# Minibinder designs against a STAS/SEC14 domain-containing protein

The target was a STAS/SEC14 domain-containing protein from Mesonia.

Target sequence: MPRTSPIIVISNEISTVEIYESYAISTITEGLALDHEHIDWFSDLFDKYYPNTKFGYIANRVNAYSINPLTYYRTAQYKNLSAFAIVCKSQRQKDMAFYEKRFYNKPFNVFMEIENAINWVEETI

Starting binder sequence: QSSLLSFNAAGGGFSVEDVRRLIRIAQADDDDEEEDFTEEEFEEANKSFTHEAIDEALAQGNEELAAAIIILMIQLGVKRARRQ

The predicted pose of the binder on its target:
């Protein structure tokens, strides 16, 4: 196992994403209202770094942002994305993430600690 | 007279468009002199948009409404944090 650093870190107005061999950790920009137009950027990112391998996506919710849960129907169609994890800072975020889960029909789980999300993703993909 | 109707279209429940209008208000910049929520409206919104409202929308098969309520609840949570 390498030194546990990400392979690359990519950042723009939407998110800062750490790319690892089999999972990506995303920190969405404070105050963003994530919607269909933002999903395209993530899709391009995943096609570039995970074109032929199953991977997990981990949303590390350290910033306050919202997401339109209807976008999850598009995200679930992405073939190589095999596990979707949310890491929450609070019980309120956790409660809301469980409602978001209802819109996603592939493996989706909610955690309070990033290492638990990583372990789950690695076991699930 | 129902306090819920102070946020809603007259005649009862929330439409998707009603909730989307409230989302726009919740997201609006305070500098704009456009309406922000009054204290009464903010308290009523926090009471009206709950996990029960999401469940009711989903039970009716109205996923657009359920999604809008989730977005609004997140935005109302952000506003509560700012007011503390």
């Amino acid at each position: 196992m390498p030194r546990t650093s990400p392979i690359i870190v990519i950042s723009n107005e939407i998110s800062t994403v750490e790319i690892y061999e089999s999972y990506a950790i995303s920190t969405i920009t404070e105050g963003l209202a994530l919607d269909h137009e933002h999903i395209d950027w993530f899709s391009d990112l995943f096609d570039k770094y995970y074109p032929n391998t199953k991977f997990g996506y981990i949303a590390n919710r350290v910033n306050a942002y919202s997401i339109n849960p209807l976008t999850y129907y598009r995200t679930a169609q992405y073939k190589n994305l095999s596990a979707f994890a949310i890491v929450c800072k609070s019980q309120r975020q956790k409660d809301m993430a469980f409602y978001e889960k209802r819109f996603y029909n592939k493996p989706f789980n909610v955690f309070m600690e990033i290492e638990n999300a990583i372990n789950w993703v690695e076991e699930t993909i | 007279q129902s306090s819920l109707l102070s946020f809603n279209a007259a005649g009862g429940g929330f439409s998707v468009e009603d909730v989307r209008r409230l989302i726009r208000i919740a997201q609006a910049d305070d500098d704009d002199e456009e309406e922000d929520f009054t204290e009464e409206e903010f308290e009523e919104a926090n009471k009206s948009f709950t996990h029960e409202a999401i469940d009711e929308a989903l039970a009716q098969g109205n996923e657009e409404l359920a999604a809008a309520i989730i977005i609004l609840m997140i935005q109302l949570g952000v506003k509560r944090a700012r007011r503390q």

All structures and binding outcomes described here were predicted computationally rather than measured.

## A66P + Q75S

Here A66P + Q75S sharply lowered predicted binding, and no reliable complex was obtained. In the binder's fourth helix, Ala66 had grazed target Phe103 and Gln75 had hydrogen-bonded to target Ser66. Proline may have distorted the helix, while serine may have been too short to keep that bond.

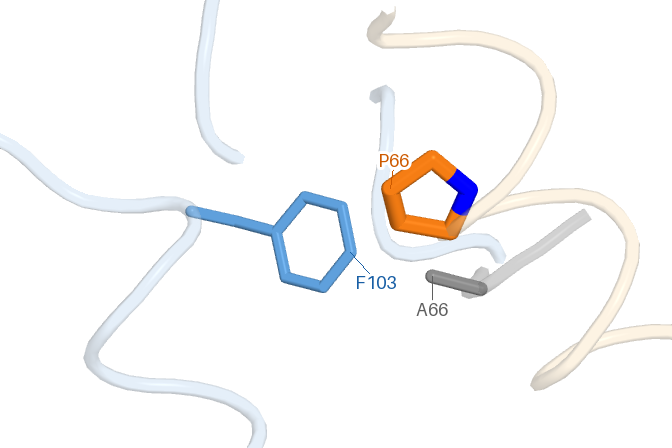
A66P near target Phe103, with the old side chain gray, the new one orange and target residues blue. Only one of the repeated predictions is pictured each time, with dashes for its possible hydrogen bonds; the discussion ignores those that don't recur across predictions.

## I54V + I70N

Given I54V + I70N, the model expected greatly diminished binding and could not place the binder reliably. Ile54, in the third helix, had rested against target Tyr99, and Ile70, in the fourth, against target Pro69, Met96, Tyr99 and Phe103. Polar asparagine probably suited this hydrophobic patch poorly, although the shorter valine may also have contributed.

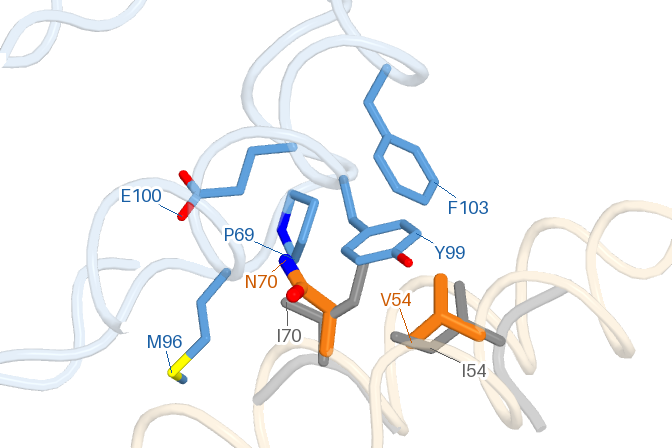
I54V + I70N beside target Pro69, Met96, Tyr99 and Phe103.

## I54E + L58I

With I54E + L58I, the binder was predicted to bind far worse, and its position became uncertain. Glutamate put a charge where Ile54 had covered target Tyr99. Isoleucine, which branches close to the backbone, may not have reproduced the fit of Leu58 against target Arg102.

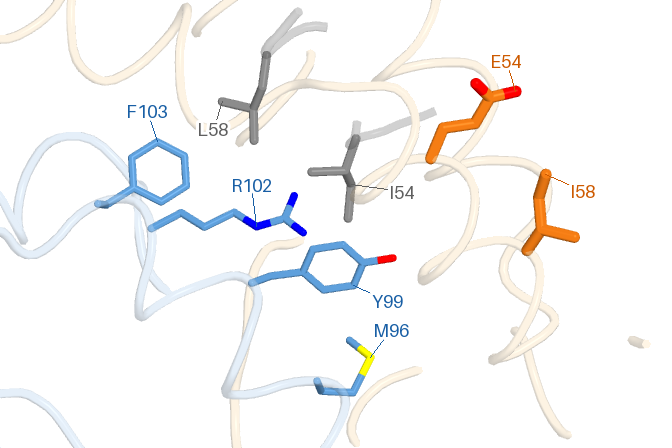
I54E + L58I beside target Tyr99, Arg102 and Phe103.

## D55Q + M73S

D55Q + M73S substantially lowered predicted binding. Binder Asp55 had formed a hydrogen bond with target Tyr99 and a salt bridge with target Arg102; neutral glutamine lost both but still touched the tyrosine. Ser73 retained methionine's contacts with target Arg92 and Met96 and added a hydrogen bond to the arginine. Neither this nor new links from binder His51 to target Tyr99 and binder Arg82 to target Glu30 appeared to compensate.

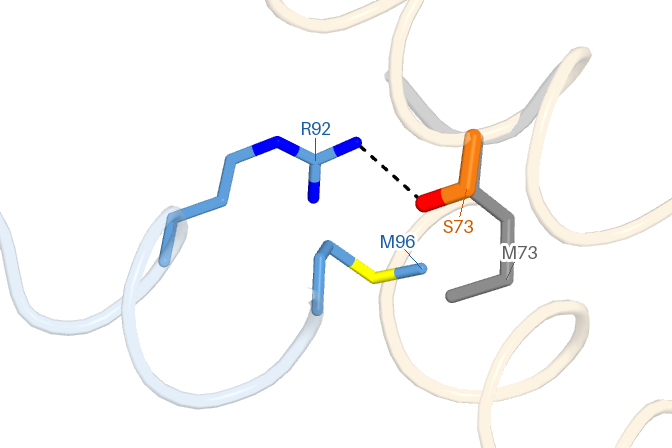
M73S beside target Arg92 and Met96.

## L58Y + Q75M

Given L58Y + Q75M, the model expected much weaker binding and found no dependable arrangement. Tyrosine may have been too bulky where Leu58 had met target Arg102, and methionine lacked the amide with which Gln75 could hydrogen-bond to target Ser66.

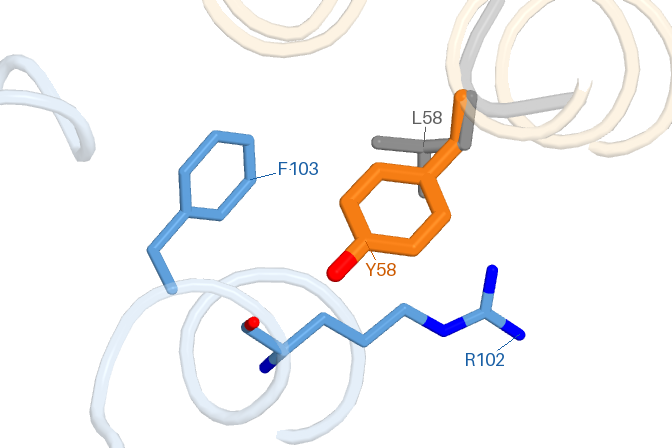
L58Y, overlaid on the parent's pose, near target Arg102 and Phe103.

## D55F + A67V + I71Y

With D55F + A67V + I71Y, predicted binding was far worse, and the complex could not be modelled with confidence. Phenylalanine removed the charge that had paired with target Arg102. The other replacements enlarged Ala67, which had nestled among target Pro69, Leu70 and Phe103, and Ile71, which had lain against target Asn68 and Pro69. Crowding there was plausible.

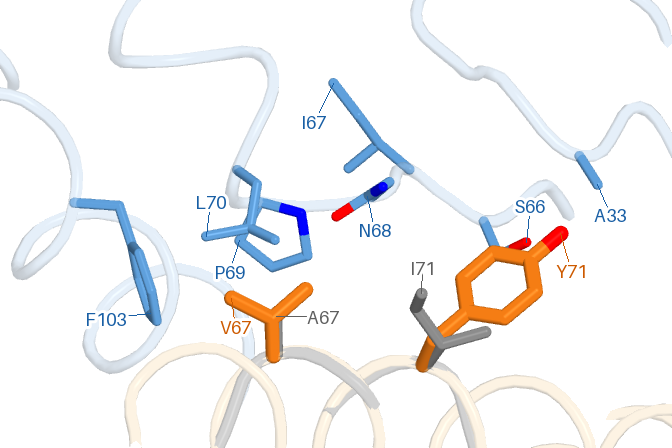
A67V + I71Y, overlaid on the parent's pose, near target Asn68, Pro69, Leu70 and Phe103.

## A67S + I71Y

Here A67S + I71Y markedly reduced predicted binding. Ser67 only brushed the target, and Tyr71 kept target Pro69 but lost Asn68. Binder Asp55 and Leu58 also lost their contacts with target Arg102, suggesting that changes in the fourth helix had unseated the third.

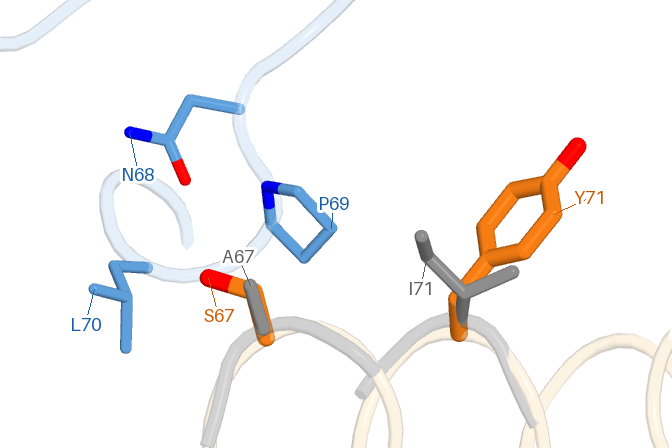
A67S + I71Y near target Asn68, Pro69 and Leu70, with the parent overlaid on the new pose.

## I70L + I71Q

Given I70L + I71Q, the model expected improved binding. Binder Leu70 stayed against target Pro69, Tyr99 and Phe103, exchanging Met96 for Glu100. Gln71 retained target Asn68 and Pro69 and also reached Ile67; its unbranched, polar side chain may have suited the edge of this loop.

Elsewhere, binder Gln27 and Ile74 gained contacts with target Ala33 and Glu100, respectively, while His51 lost target Asp95. Neither replacement could be credited alone, and this design became the parent sequence.

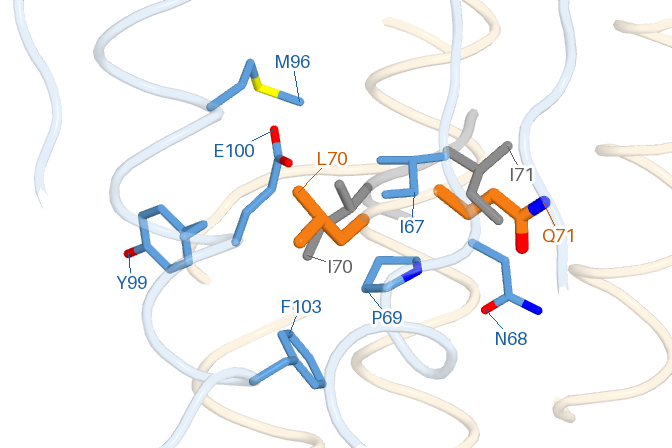
I70L + I71Q beside target Ile67, Asn68, Pro69, Tyr99, Glu100 and Phe103.

## E63F + A67V + I74Y

With E63F + A67V + I74Y, the binder was predicted to bind much worse, with no trustworthy placement. Phenylalanine could not keep the hydrogen bond from Glu63 to target Tyr73. Valine again enlarged position 67, and tyrosine may have overfilled the space Ile74 had occupied among target Ser66, Met96 and Glu100.

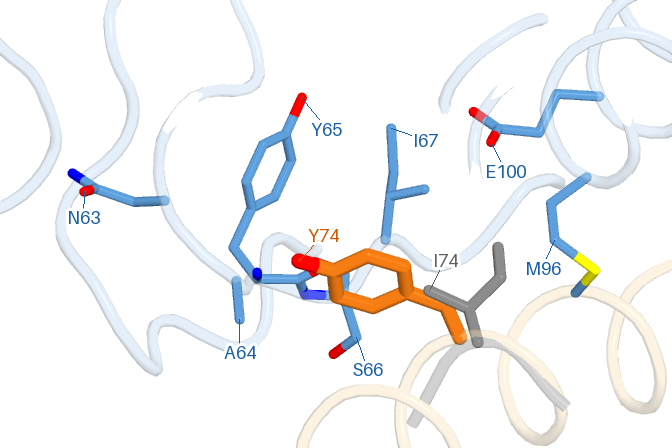
I74Y, overlaid on the parent's pose, near target Ser66, Met96 and Glu100.

## H51E + L70F

H51E + L70F lowered predicted binding. Both new side chains touched the same target residues as their predecessors, but the binder shifted, possibly to accommodate the phenyl ring. Binder Asp55 lost its hydrogen bond to target Tyr99 and Ala67 left target Phe103, although Ile54 gained target Arg102 and Phe103.

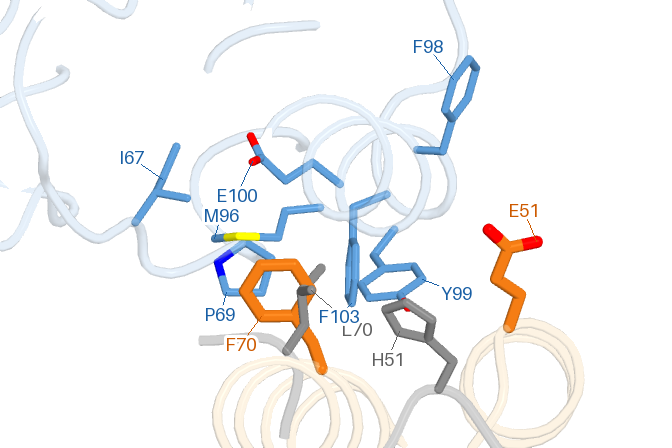
H51E + L70F beside target Pro69, Tyr99, Glu100 and Phe103.

## D55S + E64I + Q71E

Given D55S + E64I + Q71E, the model expected severely diminished binding. Ser55 lost the hydrogen bond to target Tyr99 and the salt bridge to Arg102. Glu71 preserved glutamine's loop contacts but brought a negative charge near target Asp35, probably causing repulsion. Ile64 gave up only a marginal contact with target Leu70.

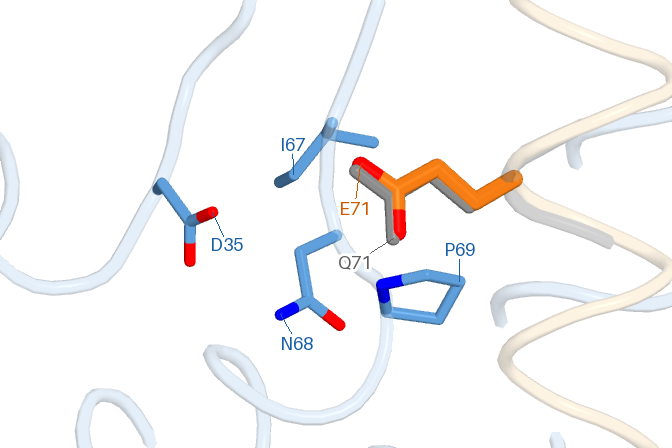
Q71E beside target Asp35, Ile67, Asn68 and Pro69.

## H51L + A66G + G77D

With H51L + A66G + G77D, the binder was predicted to bind better. Gly77 had scarcely reached target Arg92, whereas Asp77 lay against it and formed a salt bridge. Leu51 offered target Tyr99 a nonpolar partner in place of histidine. Gly66, like alanine, only skimmed target Phe103, which binder Leu58 now contacted.

The salt bridge was a plausible source of the gain, but no design isolated it. All three replacements were carried into the parent sequence.

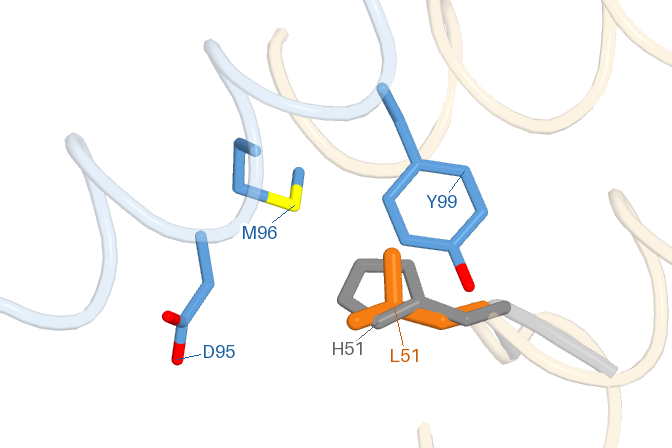
H51L beside target Asp95, Met96 and Tyr99.

## N46K + E56A + E63I

Here N46K + E56A + E63I kept predicted binding about steady. Binder positions 46 and 56 made no lasting target contact before or after. Ile63 traded glutamate's hydrogen bond to target Tyr73 for nonpolar contact with Tyr73 and Phe103, apparently an even exchange. The parent sequence was retained.

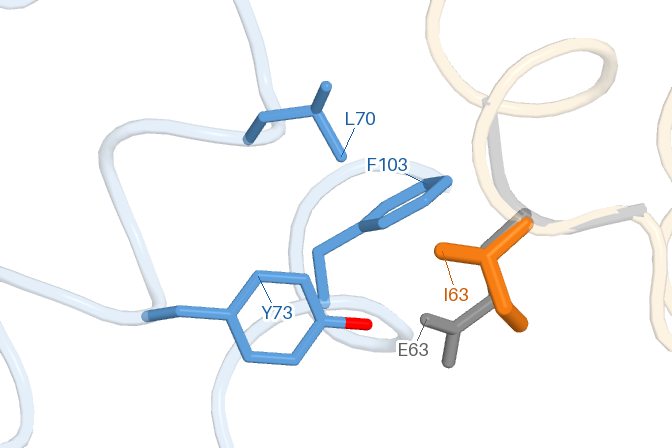
E63I beside target Leu70, Tyr73 and Phe103.

## D55E + G66A + Q71I

Given D55E + G66A + Q71I, the model expected far weaker binding. Glu55 kept the salt bridge to target Arg102 but lost Tyr99, suggesting that length mattered as well as charge. The other two replacements restored starting residues: Ile71 no longer reached target Ile67, and Ala66 remained at the fringe of target Phe103. Binder Leu58 and Leu70 both lost contact with that phenylalanine.

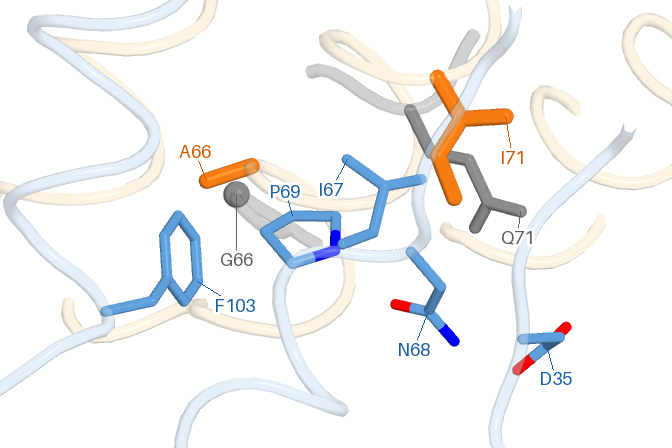
G66A + Q71I near target Ile67, Asn68, Pro69 and Phe103.

## L58P + Q71F + R82Y

With L58P + Q71F + R82Y, predicted binding was much worse, and no convincing complex emerged. Proline may have disrupted the third helix where Leu58 had met target Arg102 and Phe103. Phenylalanine placed a bulky ring at the target's Ile67–Pro69 loop, and tyrosine could not maintain the salt bridge from Arg82 to target Glu30.

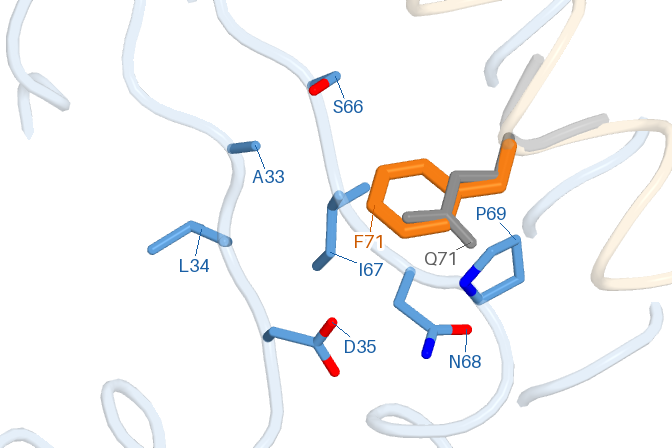
Q71F beside target Asp35, Ile67, Asn68 and Pro69.

## L51A + A67E + R82Q

L51A + A67E + R82Q greatly lowered predicted binding and left the binding mode unresolved. Glutamate introduced bulk and charge against target Pro69, Leu70 and Phe103, probably a poor match. Alanine offered target Tyr99 less surface, and glutamine removed the charge that had paired with target Glu30.

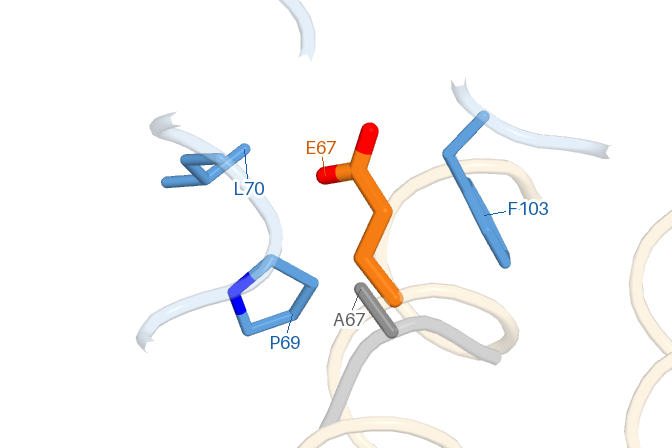
A67E beside target Pro69, Leu70 and Phe103.

## Final design and target preferences

The best design combined H51L + A66G + I70L + I71Q + G77D. It was predicted to bind better than the starting binder, through a confidently modelled interface.

Final binder sequence: QSSLLSFNAAGGGFSVEDVRRLIRIAQADDDDEEEDFTEEEFEEANKSFTLEAIDEALAQGNEELGAAILQLMIQLDVKRARRQ

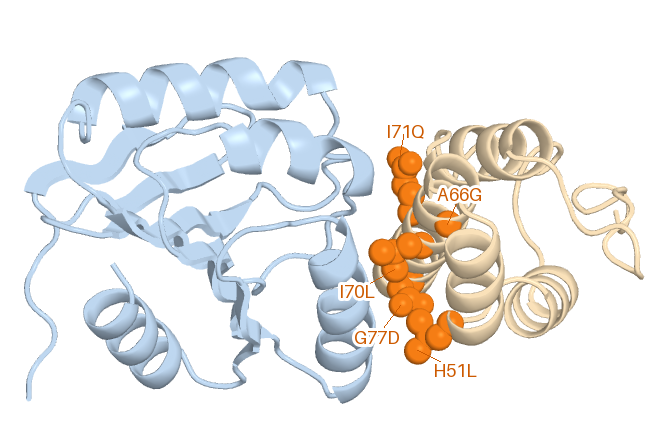
The final complex, with the target pale blue, the binder pale orange and side chains differing from the start as orange spheres.

Because replacements were always combined, preferences at single positions remained inferences. The predictions favored aliphatic side chains over the target's Pro69, Met96, Tyr99 and Phe103: leucine at binder positions 51, 58 and 70, isoleucine at 54 and 74, and a small alanine at 67. Around this core, they favored complementary polar groups: binder Asp55 with target Tyr99 and Arg102, Asp77 with target Arg92, and Arg82 with target Glu30. Neutral glutamines at binder positions 71 and 75 suited the target's Ser66–Pro69 loop, while position 63 accepted glutamate or isoleucine.

The predictions disfavored designs with proline in the contacting helices, polar residues at binder positions 54 or 70, anything larger than alanine at 67, or aromatic rings at 58, 70, 71 or 74. Negative charge at binder position 71, near target Asp35, also fared poorly, as did every design that replaced binder Asp55.